User: The target is an AA9 family lytic polysaccharide monooxygenase from Dikarya, with this sequence: MDPQMMFGFKAFSALLLAVPAFAHVRMTSISVNGGAPVTDSVRLPPSNSPVTDVTSDDLICNVNGANPMPGITSIPAGATIGAQWDQGAHPGPNLVYMAKVDNATTSTITGLSWTKISQQGIVNSALVANAGGWSSPLPTGLYEFTIPSEIPSGQYLLRVETIGLHVASTYPGAQFYIGCVQIQVTNGGSGTPTGVSFPGAYAGSDPGITIDIYYPVPTTYTFPGGPVWPDGSTQNDNDAGDWSS

The starting minibinder is: GIDLAKYGPKSIADGIQILKKLAGELLKNQYILADPMEDNAGSVKYAEWEKEMAELQSDHAEANQLIAQLKALQ

A model of the two together, with the target as the first chain:
């Protein structure tokens, strides 16, 4: 019997909301303001295996993340970006960072300053007891965020991340799925973004990286990687269940 | 079975916490099992893991049902 055909019978269970997803993932495309998917600016890793070492240069843009793609996607500041993962991923947060570069096709990705622009953790606290209610798994693999209108125009690497917390009670254990995108921001603002270093911003001992999501059931999530910029952003989930407030 | 009406409110509350911990471990074990299953579709080992997964899911559902029964006694 084809193992993939057995999946159809599992869909009959009323309790499938508690069923673990198969969720090793790669981010394969982006869309700008609901437009067509773009792939030629997305640095695709060689496999869907996670990064697990927060001190590795692989934490920056995944394995082979220094290897450029031919395209640069032009994005007006304030645009909505759809980041498409090839599956929904594991229970855990989604985070997005931007790093200003001279040329978005650069092979030099160390030493950059990474500005966090979006984070989302627990989005429905009623479901967390069954490892639901996290930002991931994403129902269609799609994570949407906006490029802050305050960000200066220029070229950036965009770092989109989902962290799988399903086996994160000890370190190593958390699974980091990362995609970097070569972008040019147009019509930007006069903000002065603050940033963090990769590697450096994450420690294995961070409460958002070593965490038991099963018991006691968390009521809040402490994000790694510093604050969301700009101050007052609506893309800043600071607490369990407050994303939609 | 156990006659839960014989136990006071603190003992029922302790039982609920024990069952919540068990339910958490059963769910965690489903995710631990799912990782190798994703990498090994089509193997003989996959069929054995599907059976284990079904048992874990059944036990997890039962633990949650017992939690609901204990909560109804409070």
């Amino acid at each position: 019997m084809d193992p993939q055909m057995m999946f159809g019978f599992k869909a009959f269970s009323a309790l499938l909301l508690a069923v673990p997803a198969f969720a090793h993932v790669r981010m394969t495309s982006i869309s700008v303001n609901g437009g067509a998917p773009v792939t030629d600016s997305v640095r695709l890793p060689p496999s869907n295996s996670p990064v697990t070492d927060v001190t590795s240069d692989d934490l920056i843009c995944n394995v082979n993340g220094a290897n450029p793609m031919p395209g640069i996607t032009s994005i007006p500041a304030g645009a909505t970006i759809g980041a498409q993962w090839d599956q929904g991923a594991h229970p855990g947060p989604n985070l997005v960072y931007m790093a200003k570069v001279d040329n978005a096709t650069t092979s030099t990705i160390t030493g950059l300053s990474w500005t966090k622009i979006s984070q989302q953790g627990i989005v429905n606290s009623a479901l967390v007891a069954n490892a639901g209610g996290w930002s991931s798994p994403l129902p269609t693999g799609l994570y949407e965020f906006t490029i802050p209108s305050e960000i200066p125009s220029g070229q950036y690497l965009l770092r989109v991340e989902t962290i799988g917390l399903h086996v994160a009670s000890t370190y190593p254990g958390a699974q980091f799925y990362i995609g970097c995108v070569q972008i040019q921001v147009t019509n930007g603002g006069s903000g002065t973004p603050t940033g963090v270093s990769f590697p450096g911003a994450y420690a294995g001992s961070d409460p958002g990286i070593t965490i038991d999501i099963y018991y006691p059931v968390p009521t809040t999530y402490t994000f790694p990687g510093g604050p969301v910029w700009p101050d007052g952003s609506t893309q800043n989930d600071n607490d369990a269940g407050d994303w939609s407030s | 079975g156990i006659d839960l009406a014989k136990y006071g409110p603190k003992s029922i509350a302790d039982g609920i916490q024990i069952l919540k911990k068990l339910a958490g471990e059963l769910l965690k074990n489903q995710y631990i099992l799912a990782d190798p299953m994703e990498d090994n579709a089509g193997s003989v080992k996959y069929a054995e893991w599907e059976k284990e997964m079904a048992e874990l899911q059944s036990d997890h559902a039962e633990a949650n049902q017992l939690i609901a029964q204990l909560k109804a006694l409070q």

Reply: Every structure and binding effect discussed here comes from computation, with nothing measured.

User: Is binding preserved with tryptophan in place of the binder's Leu27?

Reply: No, predicted binding is reduced. Leu27, in the first helix, rests against target Asn130, Ala131 and Tyr214. Tryptophan also reaches Pro91, Ala129 and Ile213, but the binder shifts: its Tyr31 leaves target Ala131 and Tyr214, and its Asp35 loses a hydrogen bond to target Gln175. The bulky ring seems to gain contacts at its neighbours' expense, so the starting design remains the parent.

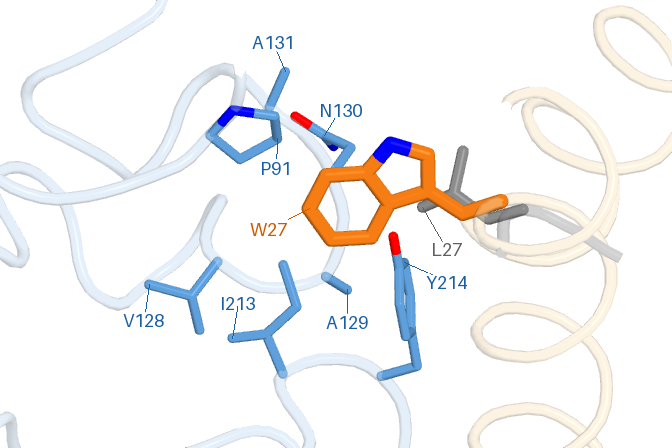
Tryptophan (orange) replaces Leu27 (gray), with target residues including Pro91, Asn130 and Tyr214 in blue. The close-ups each come from a single predicted structure, whose polar contacts are dashed; the text follows the consensus of the predictions, so the two can differ.

User: Is phenylalanine in place of Tyr31 an upgrade?

Reply: No, more of a predicted sidegrade. Either ring sits against target Pro91, Ala131, His166 and Tyr214, which suggests the hydroxyl matters little. The binder's Asp35 loses its hydrogen bond to target His166 at no evident cost. The parent stays.

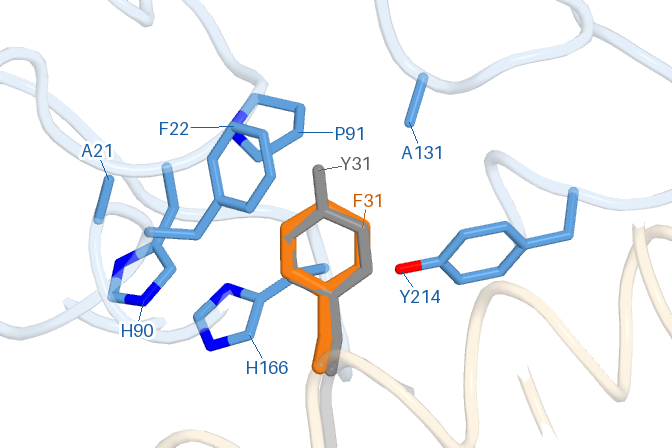
Phenylalanine replaces Tyr31 near target Pro91, His166 and Tyr214.

User: Do proline in place of Ala34 and glutamine in place of Glu38 favour or disfavour binding?

Reply: They strongly disfavour predicted binding, leaving no reliable pose, and are dropped. Ala34 only grazes target Pro20, while Glu38 lies against target Phe22 and His24 and hydrogen-bonds to the backbone of Ala23 and His24. Proline may distort the first helix, though the edits aren't tested separately.

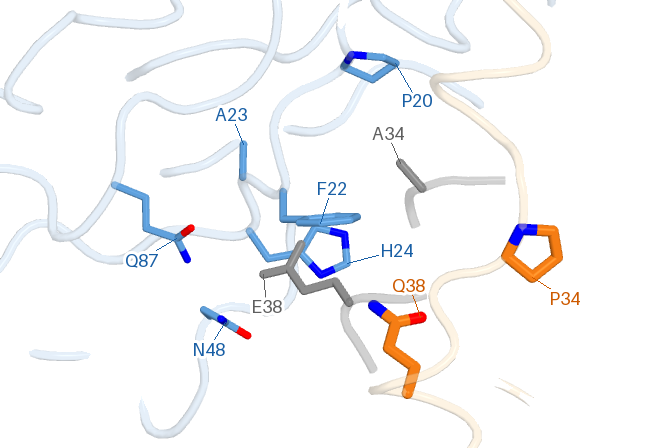
Pro34 and Gln38 are overlaid on the parent's pose near target Pro20, Phe22 and His24.

User: How would aspartate in place of Glu38 change the interaction?

Reply: It is predicted to strengthen it. The shorter side chain gives up the glutamate's contacts and makes no lasting ones itself, but the binder resettles. Its Ile32 meets target Val167, its Asp35 hydrogen-bonds to target His90, and its His60 trades target Asn130 for the backbone of Ala129. The benefit may lie in that new seating, despite some packing lost by binder Leu27 and Tyr31. This candidate becomes the parent.

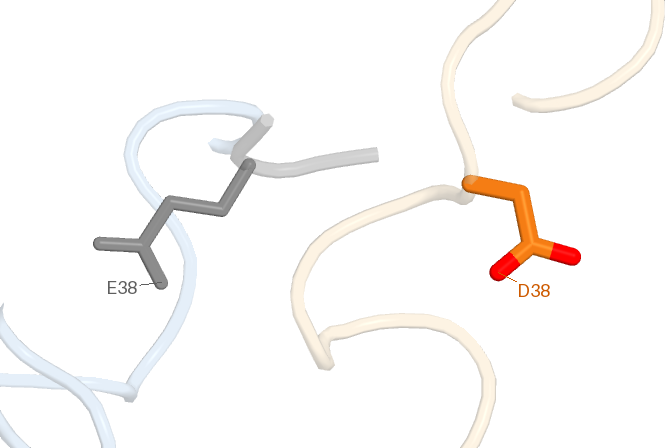
Aspartate replaces Glu38, with the old binder overlaid on the new pose and no target residue close enough to draw.

User: Rate arginine in place of Lys28 with threonine in place of Tyr46: helps, hurts, or neutral?

Reply: Neutral, by prediction. Arginine keeps the lysine's contact with target Tyr214 and adds a salt bridge to Asp212, while position 46, in the second helix, makes no stable contact either way. The shifted binder gains some packing but loses the bond from its His60 to target Ala129, so the changes may cancel. Neither edit is kept.

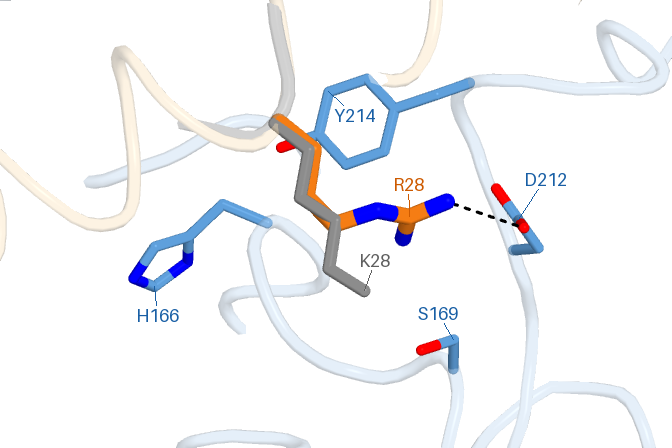
Arginine replaces Lys28 near target Asp212 and Tyr214, with the old binder overlaid on the new pose.

User: Does binding hold up with threonine in place of Pro36 and glutamate in place of Tyr46?

Reply: It holds and improves in the prediction. Neither position has a persistent target contact before or after, yet the pose moves and binder Tyr31 and Ala34 gain packing against target Phe22. Removing a proline might relax the first helix, but neither edit can be credited alone. Both enter the parent.

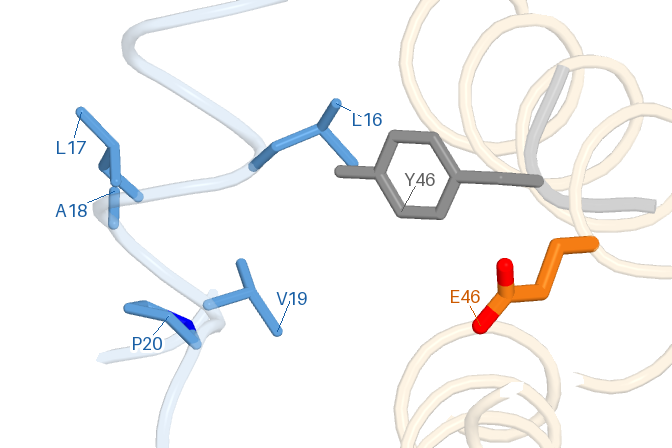
Glutamate replaces Tyr46, shown with target Leu16 through Pro20.

User: Is lysine in place of Asp35, with tyrosine in place of Gln65, an upgrade?

Reply: No, a large predicted downgrade, with no dependable pose. Asp35 hydrogen-bonds to target His90 and His166, and lysine would put a positive donor where an acceptor sits. That is a plausible cause, though replacing Gln65, which touches target Met6, may contribute. The parent is unchanged.

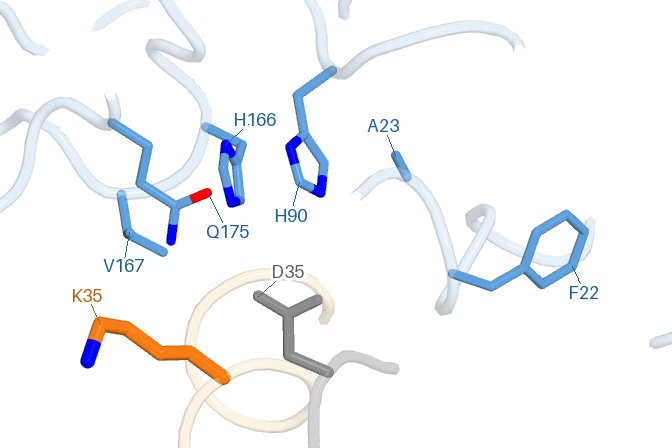
Lysine replaces Asp35 near target His90, His166 and Gln175.

User: Comment on whether valine in place of both Gly24 and Gln65 favours or disfavours binding.

Reply: The pair disfavours predicted binding and is discarded. Gly24 hardly reaches target Tyr214, whereas valine presses against Ala129, Tyr214, Tyr215 and Val217. Position 65 moves from target Met6 to Phe12. Binder Glu25 gains a hydrogen bond to target Tyr215, but binder Gln17, Lys20 and Lys21 all lose that ring. Added bulk at 24 may be prying this end of the helix away.

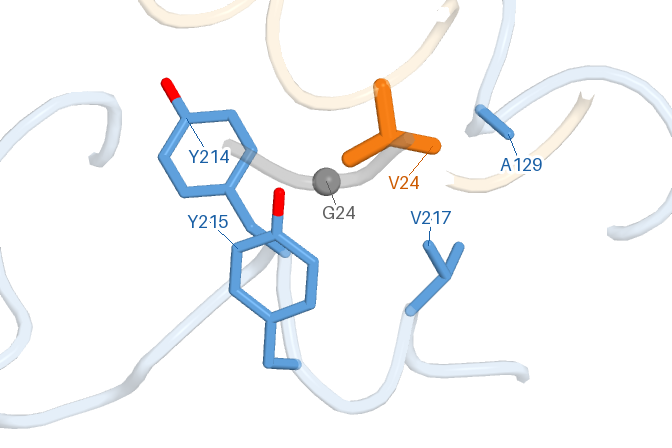
Valine replaces Gly24 beside target Ala129, Tyr214, Tyr215 and Val217.

User: What would leucine in place of Lys20 and proline in place of Tyr31 do to the interaction?

Reply: They are expected to weaken it severely, and no credible pose emerges. Lys20 lies along target Tyr215, and Tyr31 nestles among target Phe22, Pro91, His166 and Tyr214. Proline removes that central ring and a backbone hydrogen bond of the helix, making it the likelier culprit. Neither edit goes forward.

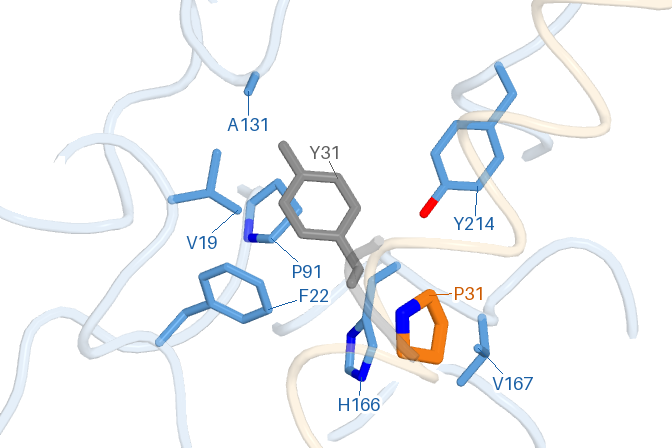
Proline replaces Tyr31, overlaid on the parent's pose near target Pro91, His166 and Tyr214.

User: Rate lysine in place of Gln17: helps, hurts, or neutral?

Reply: It hurts predicted binding, so the parent stands. Glutamine hydrogen-bonds to target Tyr215, while lysine merely leans on it, and the pose shifts. That tyrosine may want a hydrogen-bond acceptor, which lysine's side chain cannot supply.

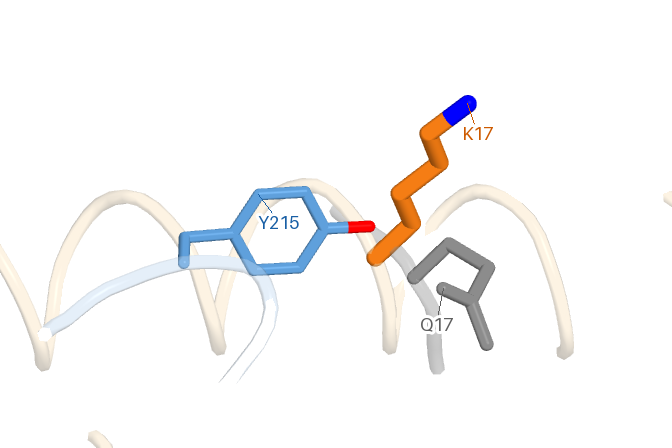
Lysine replaces Gln17 beside target Tyr215.

User: Is binding preserved with glutamate in place of both Gln17 and Asp35?

Reply: Preserved and improved, as modelled. Glu17 keeps the hydrogen bond to target Tyr215. Glu35 retains the aspartate's bonds to target His90 and His166, adds bonds to His24 and Gln175, and nestles against those histidines as the pose adjusts. Its longer reach is an appealing explanation, although Glu17 may share the credit. This candidate is the new parent.

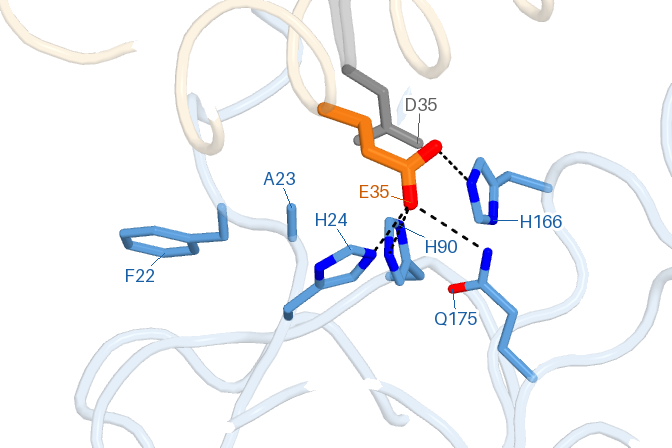
Glutamate replaces Asp35 among target His24, His90, His166 and Gln175.

User: Is valine in place of Ile32 an upgrade?

Reply: No, the prediction makes it a sidegrade. Isoleucine sits against target Val167, and the shorter valine only brushes it, so this hydrophobic contact appears to contribute little. Ile32 stays.

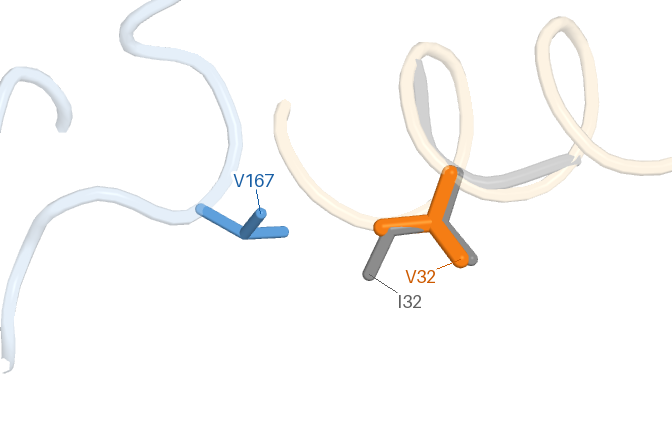
Valine replaces Ile32 next to target Val167.

User: Do leucine in place of Ile2 and lysine in place of Leu27 favour or disfavour binding?

Reply: They heavily disfavour it in the model. Position 2, in a loop, has no regular target contact with either residue. Leu27 covers target Ala129, Ala131 and Tyr214, but lysine keeps only Tyr214. As the binder shifts, its Glu35, Asp38 and Asp39 lose hydrogen bonds to target His90, Gln87 and His24, respectively. A charge probably suits this nonpolar patch poorly, and the parent is retained.

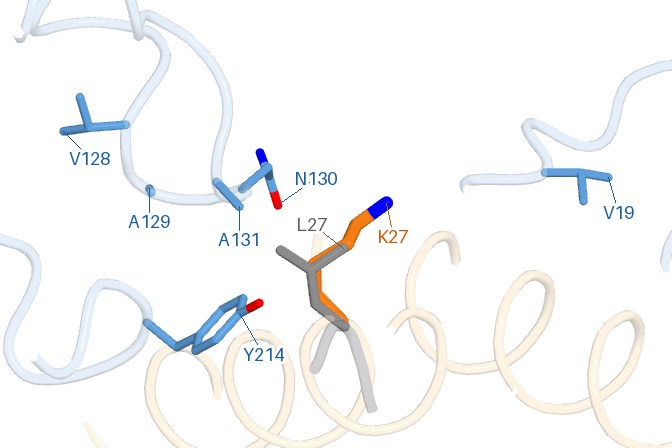
Lysine replaces Leu27 near target Ala129, Ala131 and Tyr214.

User: How would leucine in place of Lys28 and valine in place of Leu66 change the interaction?

Reply: They would greatly weaken the predicted interaction, and both are left behind. Leucine touches target Tyr214 as lysine does, and position 66 goes from no stable contact to skimming target Ala11. The pose moves, separating binder Leu27, Ile32 and Glu35 from target Ala129, Val167 and His24, respectively, despite some gains elsewhere. The edited residues' own contacts don't explain so large a drop.

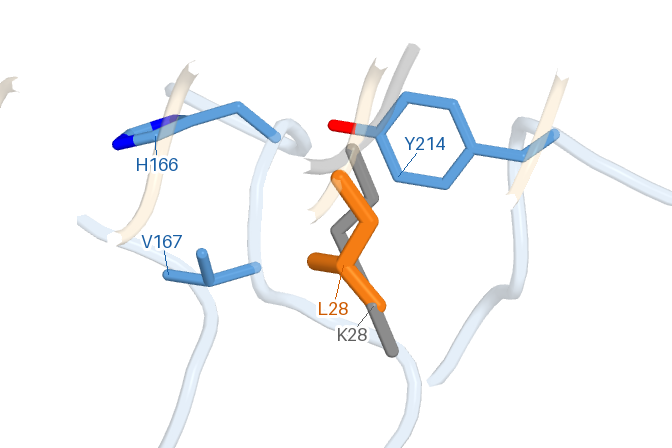
Leucine replaces Lys28 near target His166, Val167 and Tyr214.

User: Rate alanine in place of Lys28 with glutamine in place of Tyr31.

Reply: The pair hurts predicted binding badly, with no convincing pose, so the parent stays. Both original residues rest on target Tyr214, and Tyr31 also meets Val19, Pro91 and His166. Losing the long chain and the ring together probably strips too much packing from the middle of the interface.

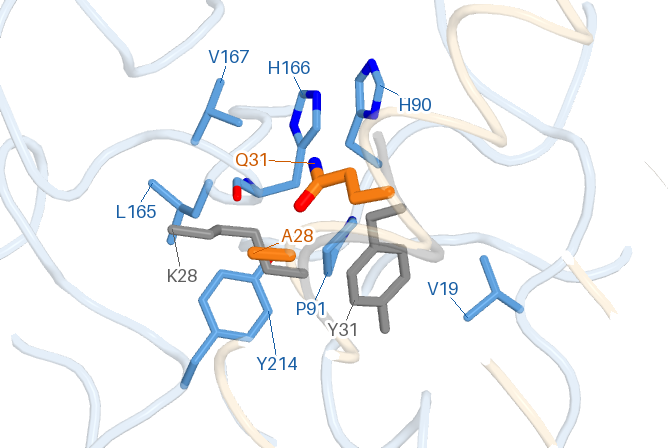
Ala28 and Gln31 are overlaid on the parent's pose near target Pro91, His166 and Tyr214.

User: Is binding preserved with glutamate in place of Gln69?

Reply: Yes, predicted binding is essentially preserved. Gln69, in the second helix, touches target Phe7, and glutamate lets that contact go, suggesting it is dispensable. The edit isn't adopted.

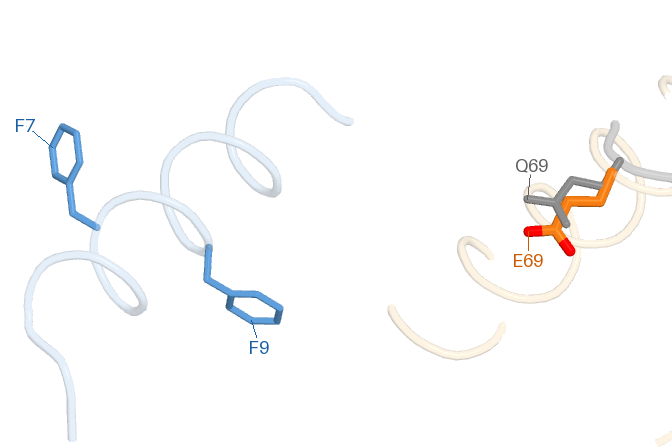
Glutamate replaces Gln69 near target Phe7 and Phe9.

User: Is valine in place of Ile32, with serine in place of Val44, an upgrade?

Reply: No, it is a predicted sidegrade. Valine again loosens the contact with target Val167, and loop position 44 has no lasting contact before or after. Since Val32 alone is neutral, the serine appears to add little. The parent carries on.

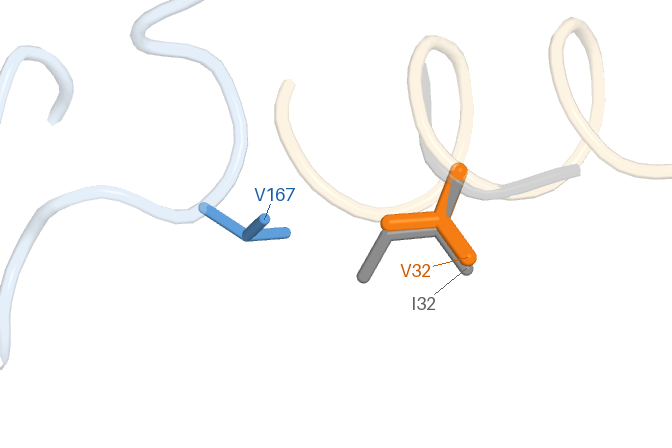
Valine replaces Ile32 beside target Val167.

User: Do phenylalanine in place of Glu46 and lysine in place of Glu55 favour or disfavour binding?

Reply: They do neither in the prediction, and aren't kept. Both positions lie in the second helix and make no consistent target contact in either form, which may be why such different chemistry is tolerated.

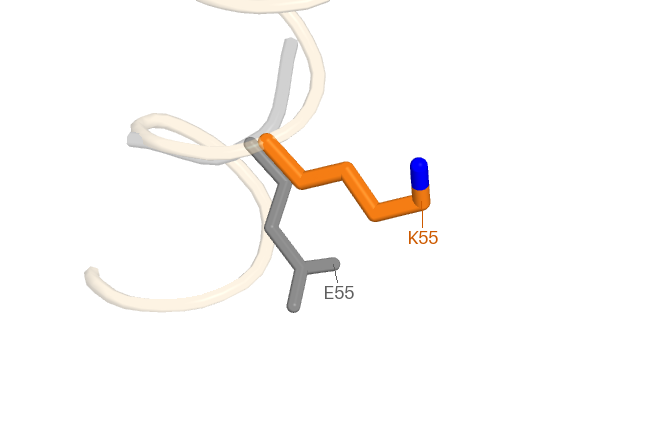
Lysine replaces Glu55, with no target residue close enough to draw.

User: Which design comes out best overall?

Reply: The current parent, which carries Glu17, Glu35, Thr36, Asp38 and Glu46. Its predicted binding is far better than the starting design's, and its interface is modelled with confidence. Its sequence is: GIDLAKYGPKSIADGIEILKKLAGELLKNQYILAETMDDNAGSVKEAEWEKEMAELQSDHAEANQLIAQLKALQ

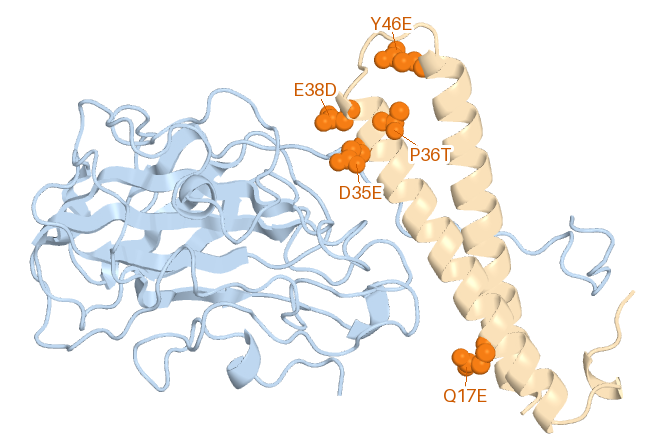
The final complex shows the target in pale blue, the binder in pale orange and side chains that differ from the start as orange spheres.

User: What does this target want from a binder?

Reply: The predictions favour an interface carried mainly by the first helix. At one end, they favour a hydrogen-bond acceptor, glutamine or glutamate, at binder position 17 for target Tyr215, with binder Lys20 and Lys21 lying against that ring. In the middle, they favour leucine at 27, lysine or arginine at 28 and an aromatic ring at 31, all gathered around target Tyr214. Further along, they favour glutamate at 35 for target His24, His90, His166 and Gln175, and aspartate over glutamate at 38. In the second helix, binder His60 and Asn64 add hydrogen bonds to target Ala129 and Asn130, while positions 32, 44, 46, 55 and 69 appear tolerant.

The predictions disfavour lysine at 17 and tryptophan at 27. On the less certain evidence of paired edits, they also disfavour proline within the first helix, valine at 24, lysine at 27 or 35, leucine or alanine at 28, and losing the ring at 31. Above all, they favour side chains that fit while leaving their neighbours seated, since added contacts alone do not ensure better predicted binding.